The target is a uracil-DNA glycosylase-like domain-containing protein from Acinetobacter.

Target sequence: MHAYSFKDFSDKILQHSIDELTHSSILHLGTSGNLDSYYAPFDAINTEAKIVLVGICPGQLQWRNALQTAQDALKQGLDTDEILKLAKAASAFSGPMRKNLVKILDSIDLPQVLGISGTELLFNEQQSLVHMTSVLHQCILVKGKNYTGANPNMLKNDFLNQHIKTYFLPEIAQLPNAIYIPFGSSAVEVLYALSNLGYLREEQILDGFPHPSGANAERIKYFLGEKTAAELSPATNAVMIDQAKNRLLDKIKKLNLP

Starting nanobody, numbered sequentially along the chain: QVQLQESGGGLVQPGGSLRLSCAASGRLTSSYVMSWFRQAPGKEREFVAVAGRSGKNSFYADSVQGRFTVSRDDAKNTVYLQMNSLKPEDTAVYYCAIADRSRLGSGYNYWGQGTQVTVSA

All structures and binding changes here are computational predictions, not measurements.

The predicted outcome for Gly105Leu+Gly107Lys, with the starting design as the point of comparison, is a large loss. In the binder's CDR3, Gly105 makes a backbone-to-backbone hydrogen bond with target Asn177, which Gly107 only grazes. The variant cannot be placed reliably, so its contacts are unknown. Bulky side chains may hinder a loop that relies on glycine's flexibility, and the starting design remains the incumbent.

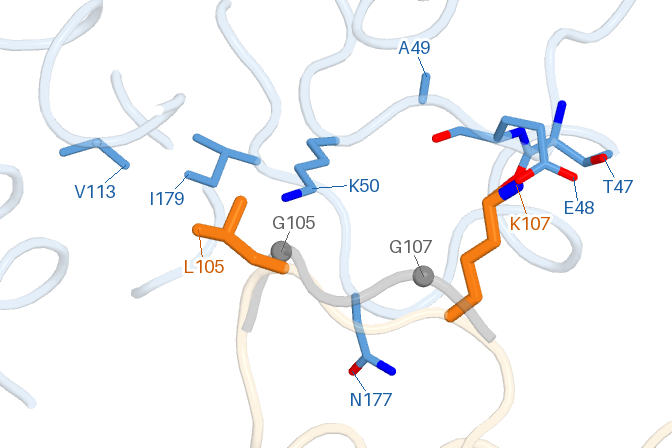
Gly105Leu+Gly107Lys near target Thr47, Lys50, Asn177 and Ile179, with old side chains in gray, new ones in orange and target residues in blue. Dashes in these pictures mark polar contacts in a single prediction; the discussion ignores those that don't recur across predictions.

Following Arg53Gly+Asn57Ser, the nanobody is predicted to bind much more strongly. In CDR2, Arg53 has no stable contact and Asn57 only brushes target Tyr199. Neither replacement holds a contact, but binder Lys56 gains a hydrogen bond to the backbone of target Leu197. Smaller side chains may let the loop settle more comfortably, though the contacts hardly explain so large a gain. This variant becomes the incumbent.

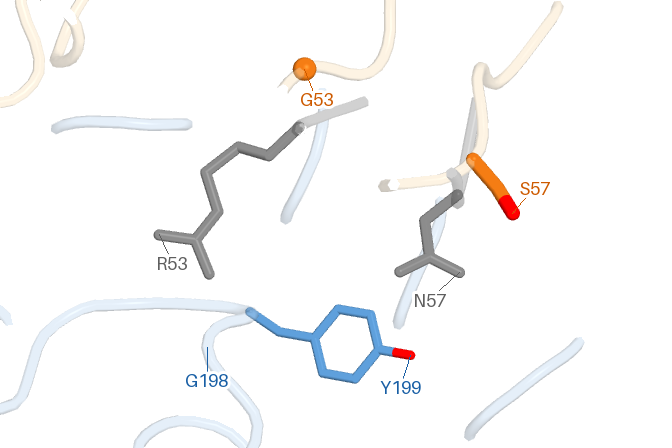
Arg53Gly+Asn57Ser beside target Gly198 and Tyr199.

For Gly53Trp+Tyr108Lys, the model reports severely impaired binding. Trp53 rests against target Gly198 and bonds to it backbone to backbone. In CDR3, Tyr108's hydrogen bond to the backbone of target Gln174 gives way to one from Lys108's backbone to target Asn177. The binder shifts, picking up contacts elsewhere but losing Val33 on target Pro176, Phe37 on target Thr47 and the Glu44 salt bridge to target Lys85. The new contacts apparently cannot make up for the old ones.

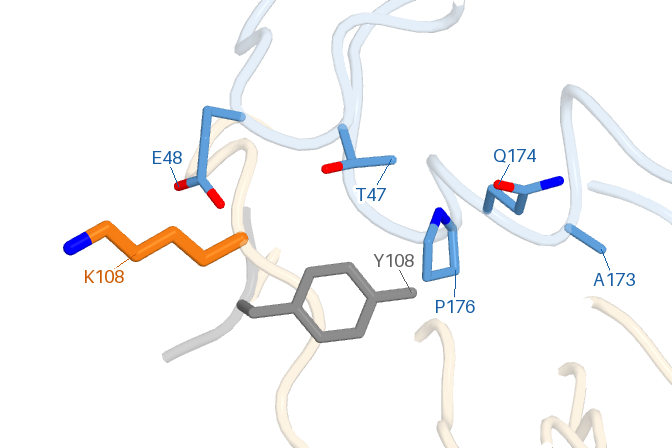
Tyr108Lys with target Thr47, Ala173, Gln174 and Pro176.

Introduced into the incumbent, Gly52Ser+Gly105Leu lowers the predicted affinity. Binder position 52, in CDR2, has no lasting contact either way. Leu105 keeps the backbone bond with target Asn177 and adds packing against target Lys50 and Ile179, so the contacts don't explain the loss. Giving up glycine may carry a conformational cost that the extra packing fails to repay.

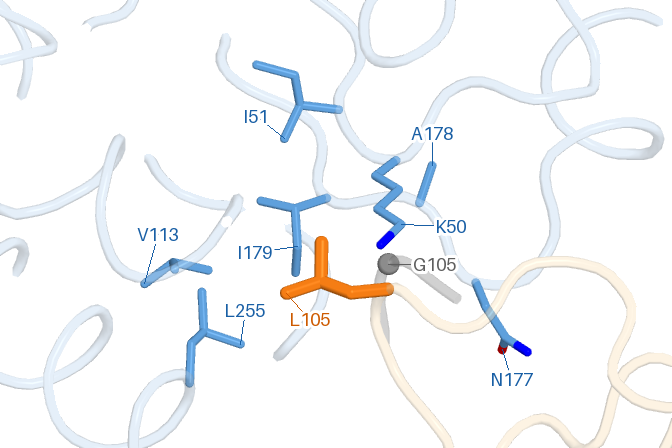
Gly105Leu among target Lys50, Asn177, Ile179 and Leu255.

Against the incumbent, the computed result for Val33Tyr+Ser106Asn is a large loss. In CDR1, Tyr33 preserves valine's packing on target Pro176 and adds a hydrogen bond to the backbone of target Tyr199. In CDR3, Ser106 bonds to target Asn177 and lies against target Pro258, whereas Asn106 offers only a backbone bond to that asparagine. The binder moves, perhaps to accommodate the tyrosine, and its Phe37, Lys56 and Tyr108 lose their respective contacts with target Thr47, Leu197 and Gln174.

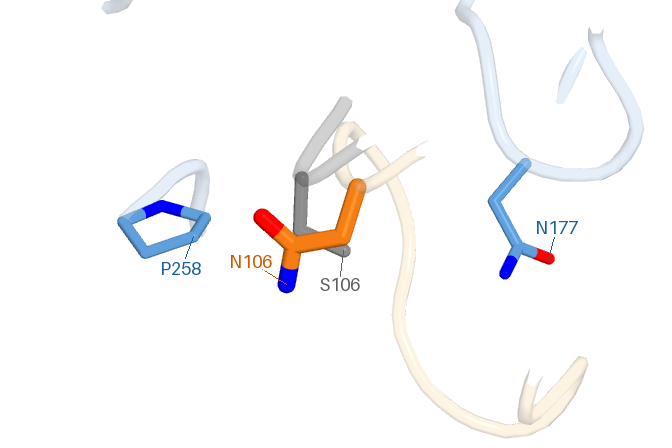
Ser106Asn next to target Asn177 and Pro258.

With Gly105Pro+Ser106Tyr, the nanobody is expected to bind far more weakly. Both original residues hydrogen-bond with target Asn177, and the variant yields no trustworthy complex. Proline restricts the backbone and has no amide hydrogen to donate, while tyrosine needs much more room than serine. Either could disturb this stretch of CDR3.

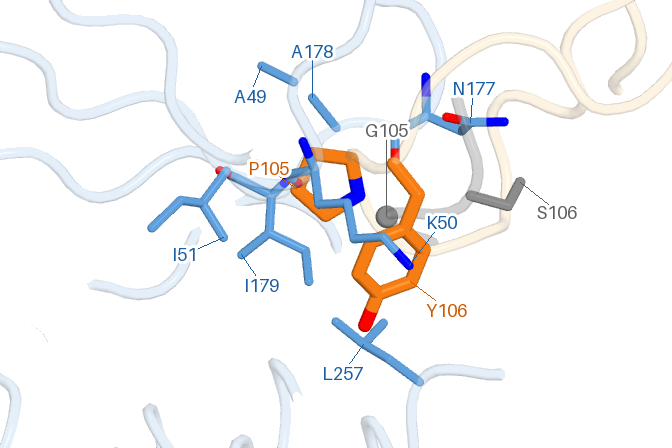
Gly105Pro+Ser106Tyr laid onto the incumbent's pose, near target Lys50, Asn177 and Ile179.

Modelling Val33Phe+Arg103Thr gives greatly impaired binding. Val33 sits against target Pro176, while Arg103 in CDR3 only skims target Asn177 and Pro258. No dependable arrangement emerges for the variant. Both aromatic replacements at binder position 33 accompany large losses, which suggests limited room, although neither is tested alone.

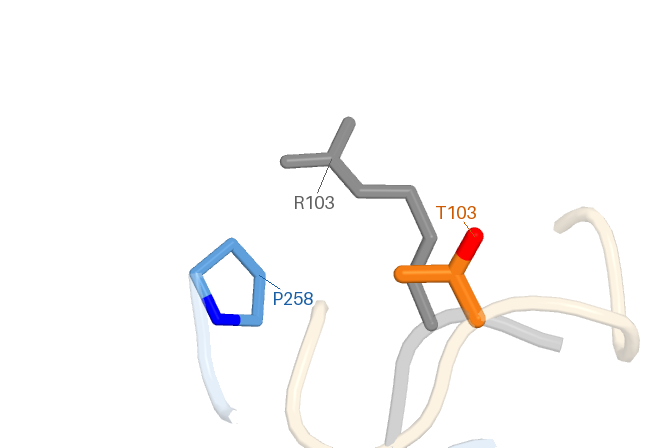
Arg103Thr beside target Pro258.

Putting Arg101Tyr+Leu104Arg into CDR3 badly compromises the predicted affinity. In the incumbent, Arg101 makes only glancing contacts, including with target Pro176 and Arg201, while Leu104 nestles against target Ile179, Glu203 and Gln204. The variant's placement is uncertain. Arginine might seem a good partner for that glutamate, but it may be a poor substitute for leucine's compact, nonpolar surface.

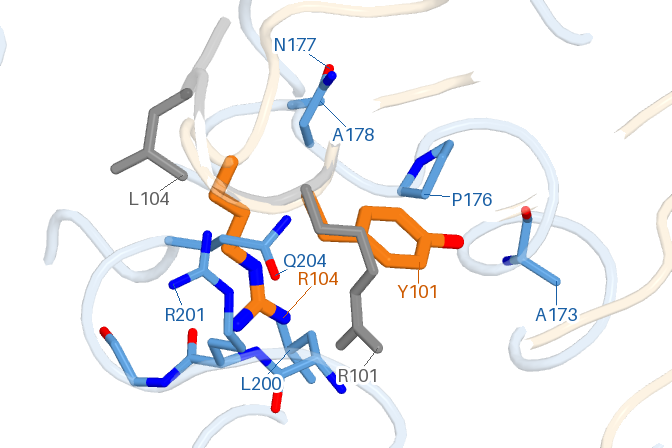
Arg101Tyr+Leu104Arg overlaid on the incumbent's pose, with target Pro176, Asn177, Arg201 and Gln204.

The modelled outcome for Leu104Asp+Gly105Arg, relative to the incumbent, is a large loss. The substitutions replace both the leucine lying on target Ile179 and the glycine bonded to target Asn177, and no convincing binding mode is found. Burying either new charge would mean stripping away its water, a plausible cost this close to the target.

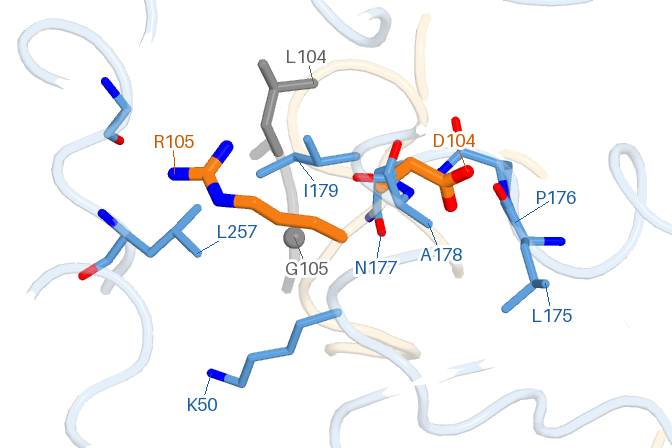
Leu104Asp+Gly105Arg superimposed on the incumbent's pose, near target Lys50, Asn177, Ile179 and Leu255.

After Gly52Ser+Lys56Ser, the nanobody is predicted to bind more strongly. Binder position 52 has no persistent contact before or after, and Ser56 gives up Lys56's hydrogen bond to the backbone of target Leu197 without replacing it. That bond is evidently dispensable, and contacts at these positions don't account for the gain. An indirect effect on CDR2's shape or charge is possible. Both serines carry forward into the new incumbent.

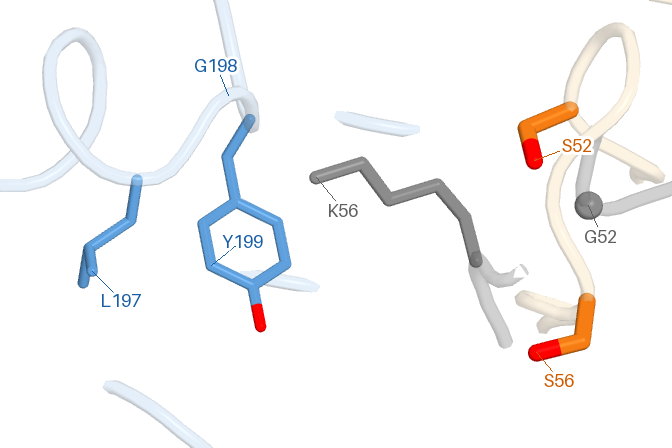
Gly52Ser+Lys56Ser with target Leu197, Gly198 and Tyr199.

The prediction for Arg101Tyr+Leu104Met is sharply impaired binding. In this incumbent, Arg101 leans on target Pro176 and bonds through its backbone to target Arg201, and Leu104 still meets target Ile179, Glu203 and Gln204. The variant has no reliable fit. Methionine retains hydrophobic character, so either leucine's branched shape matters, the tyrosine is disruptive, or both.

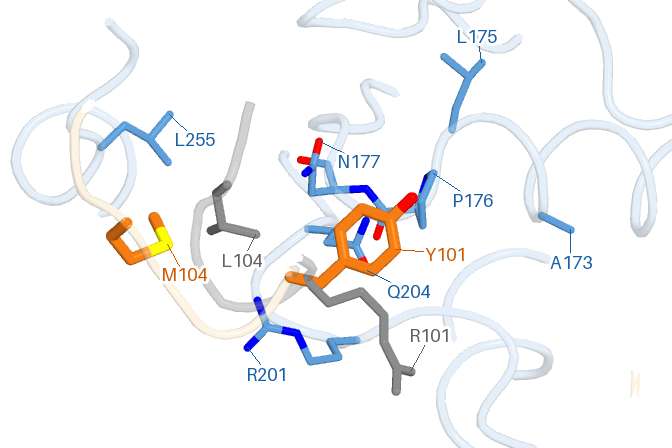
Arg101Tyr+Leu104Met laid onto the incumbent's pose, beside target Pro176, Asn177, Arg201 and Gln204.

Built into the incumbent, Phe59Leu+Arg101Tyr leaves the computed affinity much reduced. Phe59 in CDR2 covers target Leu169, Pro170 and Ala173, a nonpolar helical patch that leucine may cover less well. The complex is too uncertain to check this. Arg101Tyr has now accompanied large losses with different partners, which casts suspicion on it without isolating its effect.

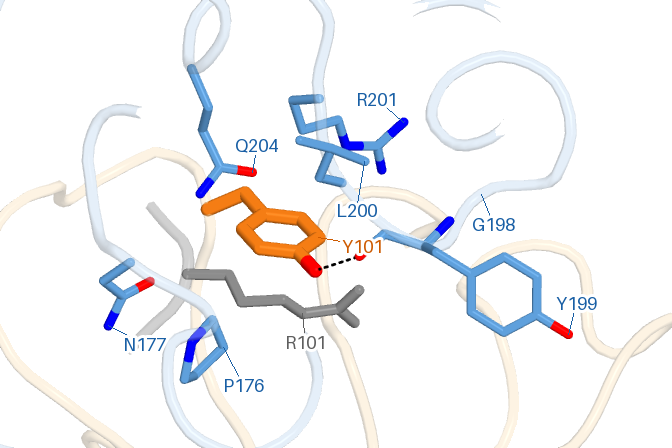
Arg101Tyr among target Pro176, Asn177, Gly198 and Arg201.

Compared with the incumbent, Ala99Met+Gly105Glu comes out as a large predicted loss. In CDR3, Ala99 tucks against target Pro176, and Gly105's backbone bonds to target Lys50 as well as Asn177. The model cannot settle on a placement for the variant. Methionine may crowd the proline, and any attraction between glutamate and the target lysine may not offset the loss of glycine.

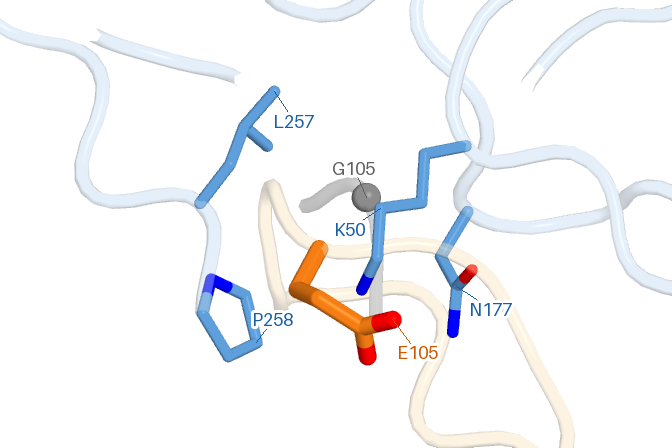
Gly105Glu overlaid on the incumbent's pose, near target Lys50, Asn177, Leu257 and Pro258.

Following Phe59Tyr+Gly107Ser, binding is expected to be far weaker. Tyr59 covers the same target Leu169, Pro170 and Ala173 as phenylalanine. Gly107's backbone bond to target Asn177 is replaced by a bond from Ser107 to the backbone of target Thr47. Binder Ser106 also loses its bond to target Asn177, although Arg103's backbone gains one, and binder Arg101 leaves target Pro176 and sits near the like charge of target Arg201. This points to an unfavorable CDR3 rearrangement, but the tyrosine cannot be cleared.

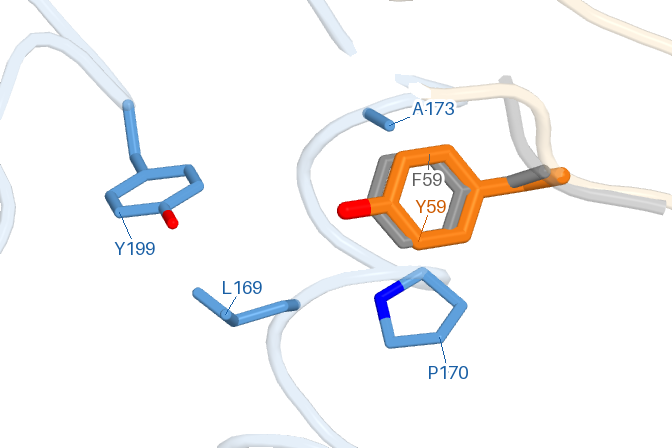
Phe59Tyr with target Leu169, Pro170, Ala173 and Tyr199.

For Arg101Glu+Gly105Trp, the model returns heavily impaired binding. The substitutions replace the arginine resting on target Pro176 and the glycine bonded to target Lys50 and Asn177, and no credible complex results. Glutamate could in principle complement target Arg201, but any benefit may be swamped by putting tryptophan in place of glycine.

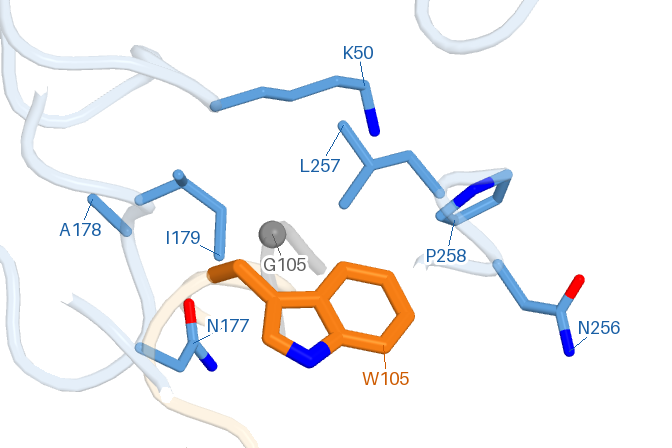
Gly105Trp superimposed on the incumbent's pose, among target Lys50, Asn177, Ile179 and Pro258.

Introducing Leu104Thr+Ser106Asn severely compromises the modelled affinity. The incumbent uses Leu104 against target Ile179, Glu203 and Gln204, and Ser106 to bond with target Asn177. The variant's contacts cannot be assigned with confidence. Threonine offers less nonpolar surface, and asparagine changes the reach of the hydrogen-bonding group, so either might spoil the fit.

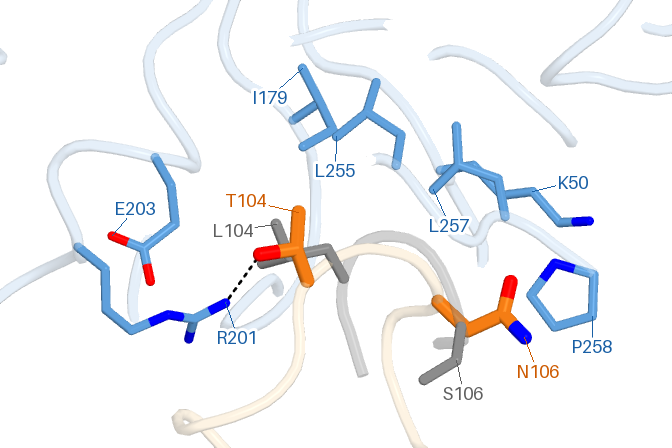
Leu104Thr+Ser106Asn near target Lys50, Ile179, Glu203 and Pro258.

The best design overall is Gly52Ser+Arg53Gly+Lys56Ser+Asn57Ser. It has a confidently modelled interface and is predicted to bind far better than the starting nanobody.

Final sequence: QVQLQESGGGLVQPGGSLRLSCAASGRLTSSYVMSWFRQAPGKEREFVAVASGSGSSSFYADSVQGRFTVSRDDAKNTVYLQMNSLKPEDTAVYYCAIADRSRLGSGYNYWGQGTQVTVSA

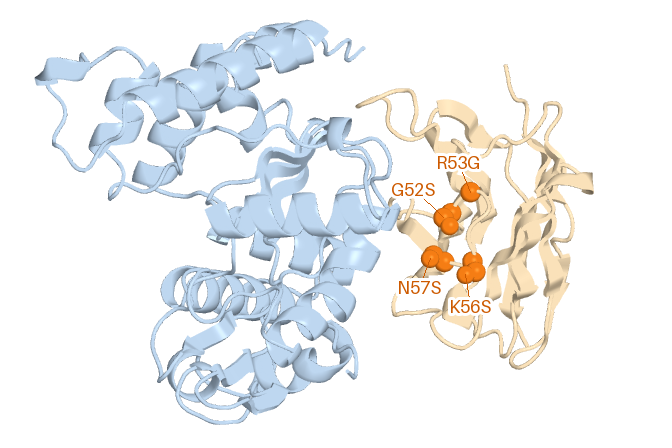
The whole final complex, with the target in pale blue, the binder in pale orange and side chains that differ from the start as orange spheres.

The predictions favor a binder that keeps CDR3 fitted around target Pro176 and Asn177. That means a small Ala99 and the long Arg101 against the proline, with Ser106 and the backbones of Asp100, Gly105 and Gly107 bonding to the asparagine. Nonpolar Leu104 lies on target Ile179, Glu203 and Gln204, and Tyr108 bonds to the backbone of target Gln174.

Around that loop, the favored design keeps compact Val33 on target Pro176, with Val50 and aromatic Phe59 on the helical patch around target Ala173. The framework contributes Phe37 on target Thr47, Phe47 on target Gln174 and acidic Glu44 paired with target Lys85, though these positions are never varied.

The predicted gains come from serine or glycine at binder positions 52, 53, 56 and 57, none of which ends up in steady contact with the target. The predictions disfavor aromatics at binder position 33, replacing the CDR3 glycines or Leu104, and new contacts that come with a displaced binder. Substitutions are always paired here, so individual blame is an inference, but every variant that alters CDR3 is predicted to bind worse.